Engineer: The target is a DUF1858 domain-containing protein from Eubacteriales: MKFNSRTKATEIMNEYPWLLDELIKVDGRFKAAKSPVGKIMLKNATVADICKFAKVDEGTLLENLEKFVKDHENK

The starting binder is an antibody Fv: VH: QVQLVQSGAEVKKPGASVKVSCKAFGYTLTDYVIHWVRQAPGQGLEWVGWIIPDDGETNYAQKFQGRVTMTRDTSISTAYMELSRLRSDDTAVYYCARLSFIGKQIDIWGQGTMVTVSS VL: DIQMTQSPSSVSASVGDRVTIACRASESIHPYLNWYQQRPGKAPQLLIYAADNLESGVPSRFSGSGSGTDFTLTINSLQPEDFATYYCQQIGEETFTFGGGTKLEIK

Modelled complex:
Amino acid sequence: MKFNSRTKATEIMNEYPWLLDELIKVDGRFKAAKSPVGKIMLKNATVADICKFAKVDEGTLLENLEKFVKDHENK
Amino acid sequence: QVQLVQSGAEVKKPGASVKVSCKAFGYTLTDYVIHWVRQAPGQGLEWVGWIIPDDGETNYAQKFQGRVTMTRDTSISTAYMELSRLRSDDTAVYYCARLSFIGKQIDIWGQGTMVTVSS
Amino acid sequence: DIQMTQSPSSVSASVGDRVTIACRASESIHPYLNWYQQRPGKAPQLLIYAADNLESGVPSRFSGSGSGTDFTLTINSLQPEDFATYYCQQIGEETFTFGGGTKLEIK
């Protein structure tokens, strides 16, 4: 799928259930997605919301999401 | 109007239990973590525990483990905190609060419930 | 549980001053730290979430910063309504822990 700032976290996690674990490997800040606050927040969060909460650069996250999906699909 | 409304003040004897209610208005209870925080007179804020109202999952501060139970009834948009085997040092104002980092008004606190434990 | 150490416990300052308040976590928690203001007889109110994001309606004279274990709340140009007690809280783990508080008093 195509990723942008308005893409919902639930859309990403439903399409690519493996992707959160890959993100955690490169940036431990994504571990909070498994916390009680993270579980509630992600029900309605966009990429933009995640980046604001976790203090992650949006452009970097979007590039990593596209790269991880491309690399996974080429295997 | 979004708010949390708590039950009224309680006076209890040592050894008793107290159950404080926290009713949500103007939003969907299951969309937010509810946490409970207490403040003894002249003291700081002390976290008691949280509940995820959607599934009822809870976690409590170590100090309260075994004495506190947090529950909810989603049909009436209400969370509860019950504290048992009360001691005089449990005298405090007990707050419920929600946390969210998405949408309007990320932080909402109840008005507080004074619980006084005295012989 | 993660311990939160807040300093100073109190500070005296004048209207117009710049004040900083520190909070240290026993483990790395960045960016999952909130700052609260509590006026006497009132429930706490969120000022800053996720280390440096202002809550809606909070004046821009408040700012937060920090990384890892060390965080600060800064108030530029104190106003009369800013004399209150301030608390940090960590929220990135299975527990939520408050610092001991900092009382900001008029000099």

How does it sit?

Analyst: Every structure and binding outcome here is computed, not measured. Numbering is sequential along each chain.

Heavy-chain Val33, Trp50 and Ile52, with light-chain Phe96, cover a hydrophobic helical patch formed by target Pro36, Val37 and Ile40. Alongside, heavy-chain Asp54 and Glu57 form salt bridges with target Lys43 and Lys39, respectively. CDR-H3 reaches target Met41 and Phe53, while the light chain meets target Arg29, Ala32 and Lys52 through Lys55.

Engineer: Heavy-chain Trp50, in CDR-H2, rests against target Pro36. Is binding better after W50I, or not?

Analyst: Not better; it's predicted to be unchanged. Isoleucine still meets the proline, though heavy-chain Val33 and light-chain Phe96 lose touch with it. A smaller hydrophobic residue apparently suffices.

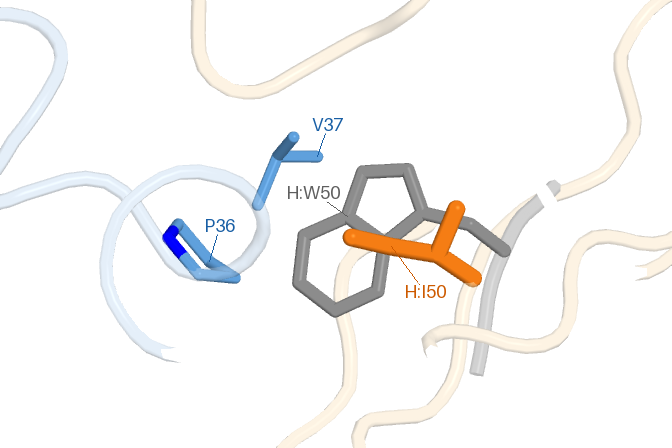
Heavy-chain W50I, with the old side chain gray, the new one orange, and target Pro36 and Val37 blue. Only one of the repeated predictions is pictured each time, with dashes for its possible hydrogen bonds; the description keeps to bonds found in a majority of the models.

Engineer: Light-chain Pro31, in CDR-L1, touches target Arg29, Ala54 and Lys55. How does P31V look for binding?

Analyst: Unremarkable, with predicted binding unchanged. Valine keeps only the lysine contact, suggesting the others contribute little.

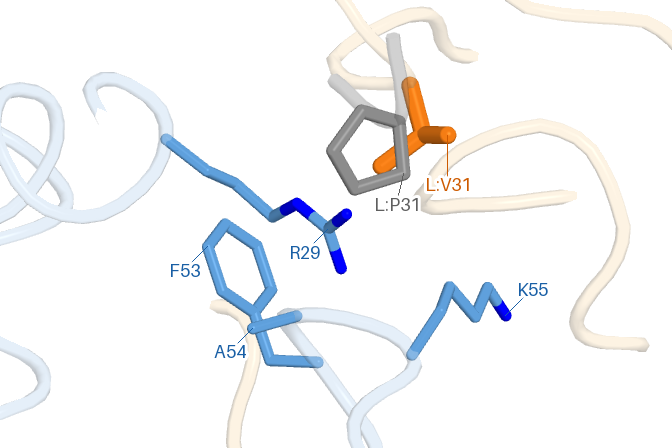
Light-chain P31V with target Arg29, Ala54 and Lys55.

Engineer: Heavy-chain Ile102, in CDR-H3, lies against target Met41, Ala45 and Asp49. Does I102V loosen the binder's hold?

Analyst: No, the modelled hold is unaffected. The shorter valine reaches only the methionine, which seems enough.

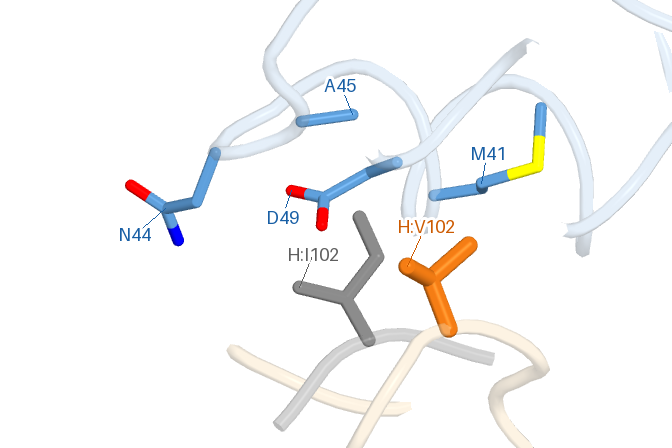
Heavy-chain I102V with target Met41, Ala45 and Asp49.

Engineer: Light-chain Tyr32, in CDR-L1, hydrogen-bonds to the target's Arg29 backbone and touches its Ala32 and Phe53. How would Y32F change the interaction?

Analyst: It likely wouldn't, by the prediction. Phenylalanine lacks the bonding hydroxyl but lies against target Arg29, Ala32, Phe53 and Ala54. Heavy-chain Thr30 also loses its backbone hydrogen bond to target Lys43. Neither bond looks essential.

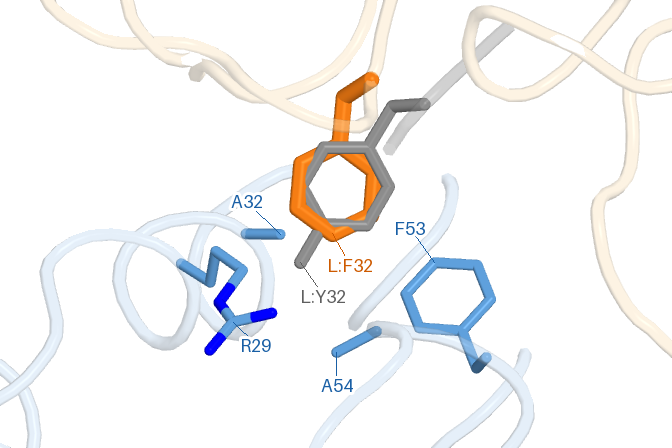
Light-chain Y32F with target Arg29, Ala32, Phe53 and Ala54.

Engineer: Heavy-chain Ile52, in CDR-H2, sits on target Pro36 and Ile40. Is the I52W variant worth pursuing?

Analyst: No, it's predicted to bind far worse. Its placement on the target is too uncertain to describe contacts. Tryptophan may be too bulky to fit against this helix.

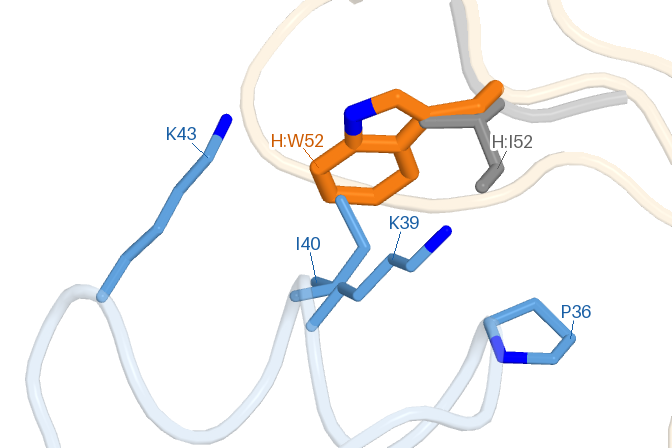
Heavy-chain I52W laid onto the earlier design's pose, with target Pro36, Lys39, Ile40 and Lys43.

Engineer: Back to light-chain Tyr32, against target Arg29, Ala32 and Phe53. Does Y32E hurt binding?

Analyst: No, computed binding is essentially unchanged. Glutamate keeps only the alanine contact, while heavy-chain Leu99 picks up target Val37, perhaps compensating.

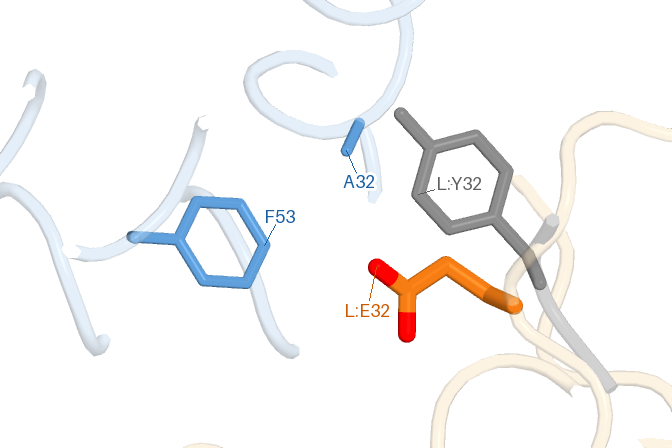
Light-chain Y32E with target Ala32 and Phe53, the old binder laid onto the new pose.

Engineer: Heavy-chain Ile102 still meets target Met41, Ala45 and Asp49. Is binding better after I102Y?

Analyst: Not better; the prediction is about level. Tyrosine keeps just the methionine, which heavy-chain Phe101 now touches too. As with valine, reaching it may matter more than side-chain size.

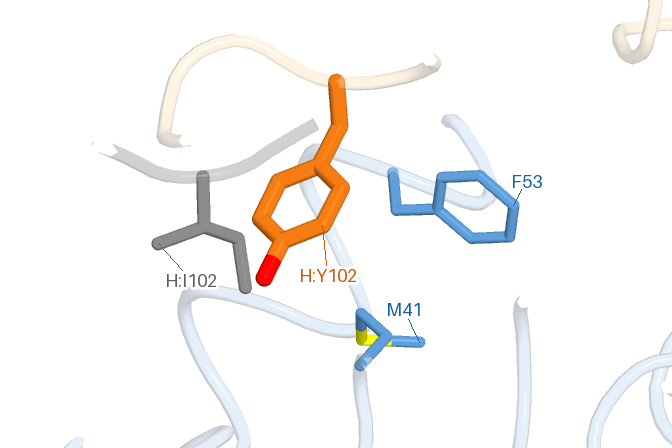
Heavy-chain I102Y with target Met41 and Phe53, the old binder laid onto the new pose.

Engineer: How does light-chain Y32D look, replacing the tyrosine that contacts target Arg29, Ala32 and Phe53?

Analyst: Unremarkable, with no binding change expected. Aspartate only grazes target Ala32 and Phe53, but heavy-chain Leu99 and Phe101 gain contact with target Val37 and Met41, respectively. The ring appears dispensable. The starting design remains the baseline.

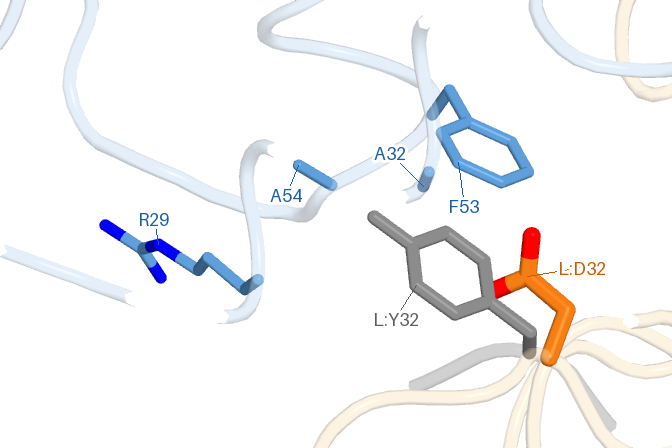
Light-chain Y32D with target Arg29, Ala32 and Phe53.

Engineer: Light-chain His30, in CDR-L1, just brushes target Arg29 and Lys55. Does H30Y reduce the hold?

Analyst: No, the predicted hold becomes firmer, making this the baseline. Tyrosine settles against target Lys55, in a loop. Its larger ring plausibly covers the lysine's hydrocarbon stem better.

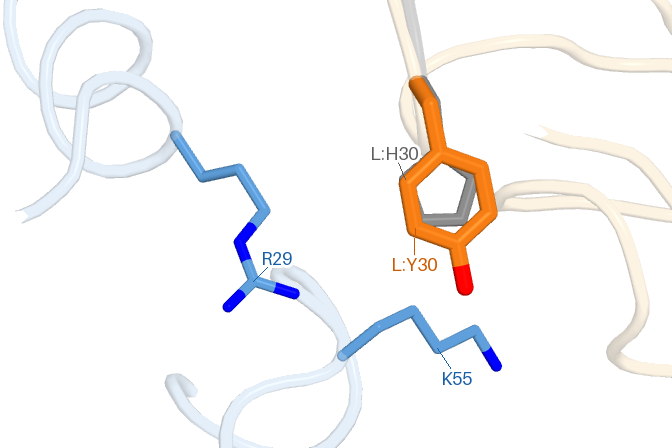
Light-chain H30Y with target Arg29 and Lys55.

Engineer: Light-chain Gly92, in CDR-L3, hardly reaches target Ala32 and Ser35. How would G92Y change the interaction?

Analyst: It's expected to stay about as strong, so glycine stays. Tyrosine hydrogen-bonds to the target's Gly28 backbone and touches its Ala32. However, light-chain Tyr30 trades target Lys55 for Gly28, light-chain Pro31 leaves target Arg29, and light-chain Tyr49 loses its hydrogen bond to target Lys52. Gains and losses may cancel.

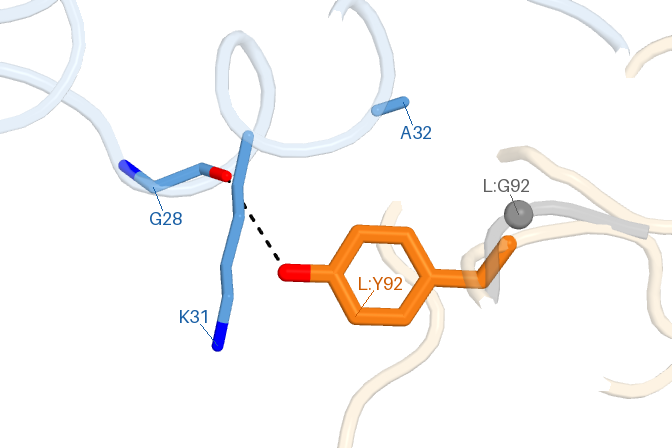
Light-chain G92Y with target Gly28, Lys31 and Ala32.

Engineer: Light-chain Asn53, in CDR-L2, hydrogen-bonds to target Lys55. Is N53D worth pursuing?

Analyst: Yes, it's predicted to bind better, and it joins H30Y in the baseline. The similarly sized aspartate forms a salt bridge with that lysine, and heavy-chain Val33 gains contact with target Val37. Charge pairing probably outweighs the losses: heavy-chain Ile102 leaves target Ala45 and Asp49, and light-chain Tyr49 no longer bonds to target Lys52.

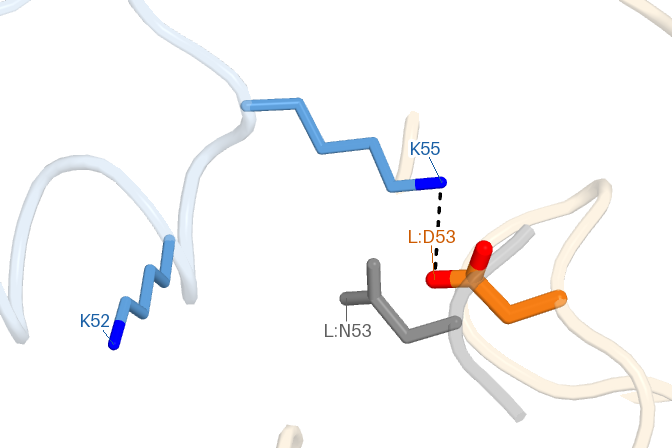
Light-chain N53D with target Lys52 and Lys55.

Engineer: Heavy-chain Phe101, in CDR-H3, now only skims target Val37, while light-chain Phe96, in CDR-L3, covers target Pro36 and Val37. Does changing them together, F101Y/F96N, hurt binding?

Analyst: Yes, it hurts predicted binding. The tyrosine meets target Met41, but the asparagine finds no lasting partner. Heavy-chain Val33 and Ile52 lose target Val37 and Ile40, respectively, and light-chain Tyr30 loses target Arg29. A small polar residue may suit the hydrophobic patch poorly, though neither mutation can be blamed alone.

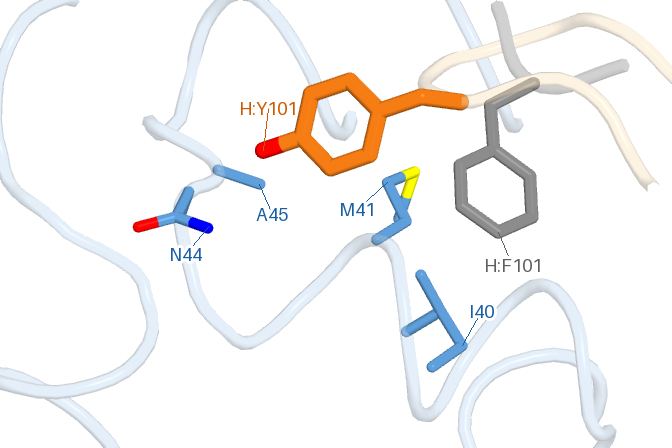
Heavy-chain F101Y with target Ile40 and Met41, the old binder laid onto the new pose.

Engineer: Heavy-chain Glu57, in CDR-H2, forms a salt bridge with target Lys39. Is binding better after E57A, or not?

Analyst: It's predicted to be worse. Alanine makes no stable contact, and the binder shifts. Heavy-chain Val33 and Trp50 leave target Pro36, the tryptophan moving to target Val37. Target Lys43 swaps heavy-chain Asp54 for Asp31, and heavy-chain Phe101 meets target Met41. The glutamate's bridge may help keep the binder aligned.

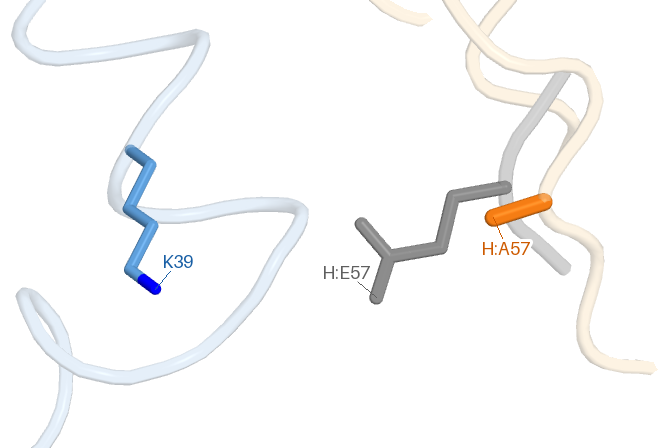
Heavy-chain E57A with target Lys39.

Engineer: Heavy-chain Leu99, in CDR-H3, lightly touches target Val37. How does L99Y look?

Analyst: Poor; modelled binding deteriorates, so the baseline stands. Tyrosine reaches target Met41, and the pose moves. Again heavy-chain Val33 and Trp50 leave target Pro36, the tryptophan finds target Val37, and heavy-chain Asp31 replaces Asp54 at target Lys43. Heavy-chain Glu57 now touches the proline. The larger ring probably pushes the binder out of position.

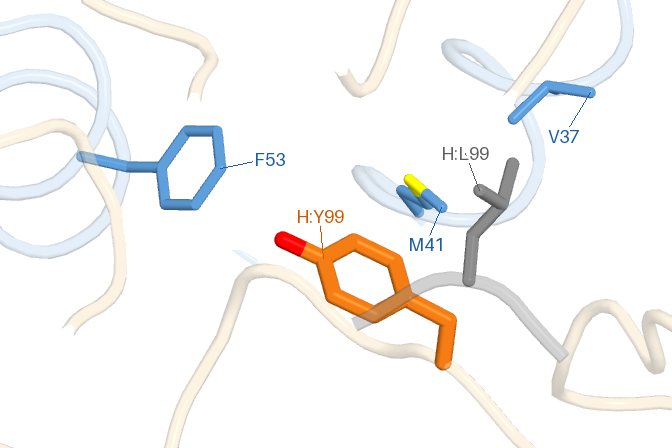
Heavy-chain L99Y with target Val37, Met41 and Phe53.

Engineer: Heavy-chain Phe101 grazes target Val37. Light-chain Tyr32 lies against target Arg29, Ala32, Phe53 and Ala54, bonding to the arginine's backbone. Does F101S/Y32F weaken the hold?

Analyst: No, the computed hold becomes firmer, and both mutations enter the baseline. Serine has no persistent target contact, phenylalanine keeps the packing without the hydrogen bond, and light-chain Tyr30 loses target Arg29. These contacts don't explain the gain. Y32F alone is neutral in the starting design, which hints at F101S, but the background differs, so credit stays with the pair.

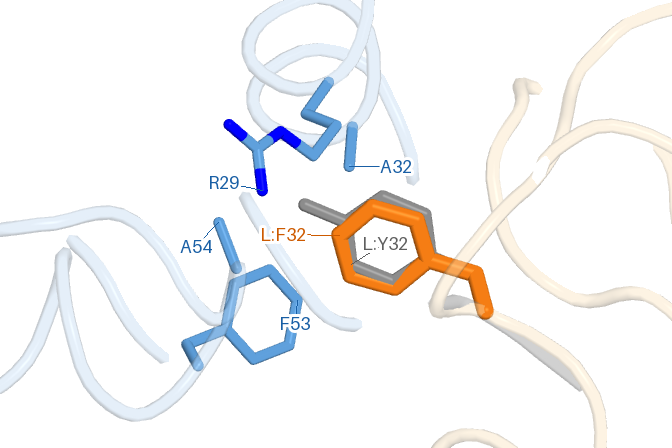
Light-chain Y32F with target Arg29, Ala32, Phe53 and Ala54.

Engineer: Which design comes out best overall?

Analyst: The one with heavy-chain F101S and light-chain H30Y/Y32F/N53D. It's predicted to bind far better than the start, with a confidently modelled interface: VH: QVQLVQSGAEVKKPGASVKVSCKAFGYTLTDYVIHWVRQAPGQGLEWVGWIIPDDGETNYAQKFQGRVTMTRDTSISTAYMELSRLRSDDTAVYYCARLSSIGKQIDIWGQGTMVTVSS VL: DIQMTQSPSSVSASVGDRVTIACRASESIYPFLNWYQQRPGKAPQLLIYAADDLESGVPSRFSGSGSGTDFTLTINSLQPEDFATYYCQQIGEETFTFGGGTKLEIK

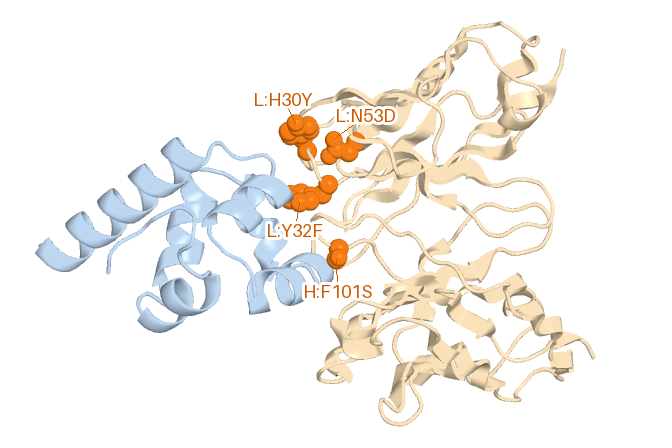
The whole final complex, with the target pale blue, the binder pale orange, and side chains that differ from the start as orange spheres.

Engineer: What does this target want from a binder?

Analyst: The predictions favor hydrophobic cover over target Pro36, Val37 and Ile40, supplied by heavy-chain Val33, Trp50, Ile52 and Leu99 and light-chain Phe96. They also favor acidic partners for the target's lysines: heavy-chain Glu57 for Lys39, heavy-chain Asp54 for Lys43, and light-chain Asp52 and Asp53 for Lys55.

Tyrosine is preferred to histidine at light-chain 30, and serine at heavy-chain 101 does well alongside light-chain Phe32. Heavy-chain 50 and 102 and light-chain 31, 32 and 92 tolerate the single mutations tried, so an added contact need not mean stronger predicted binding.

The predictions argue against bulky aromatics at heavy-chain 52 and 99, against removing the acid at heavy-chain 57, and against pairing heavy-chain Tyr101 with light-chain Asn96.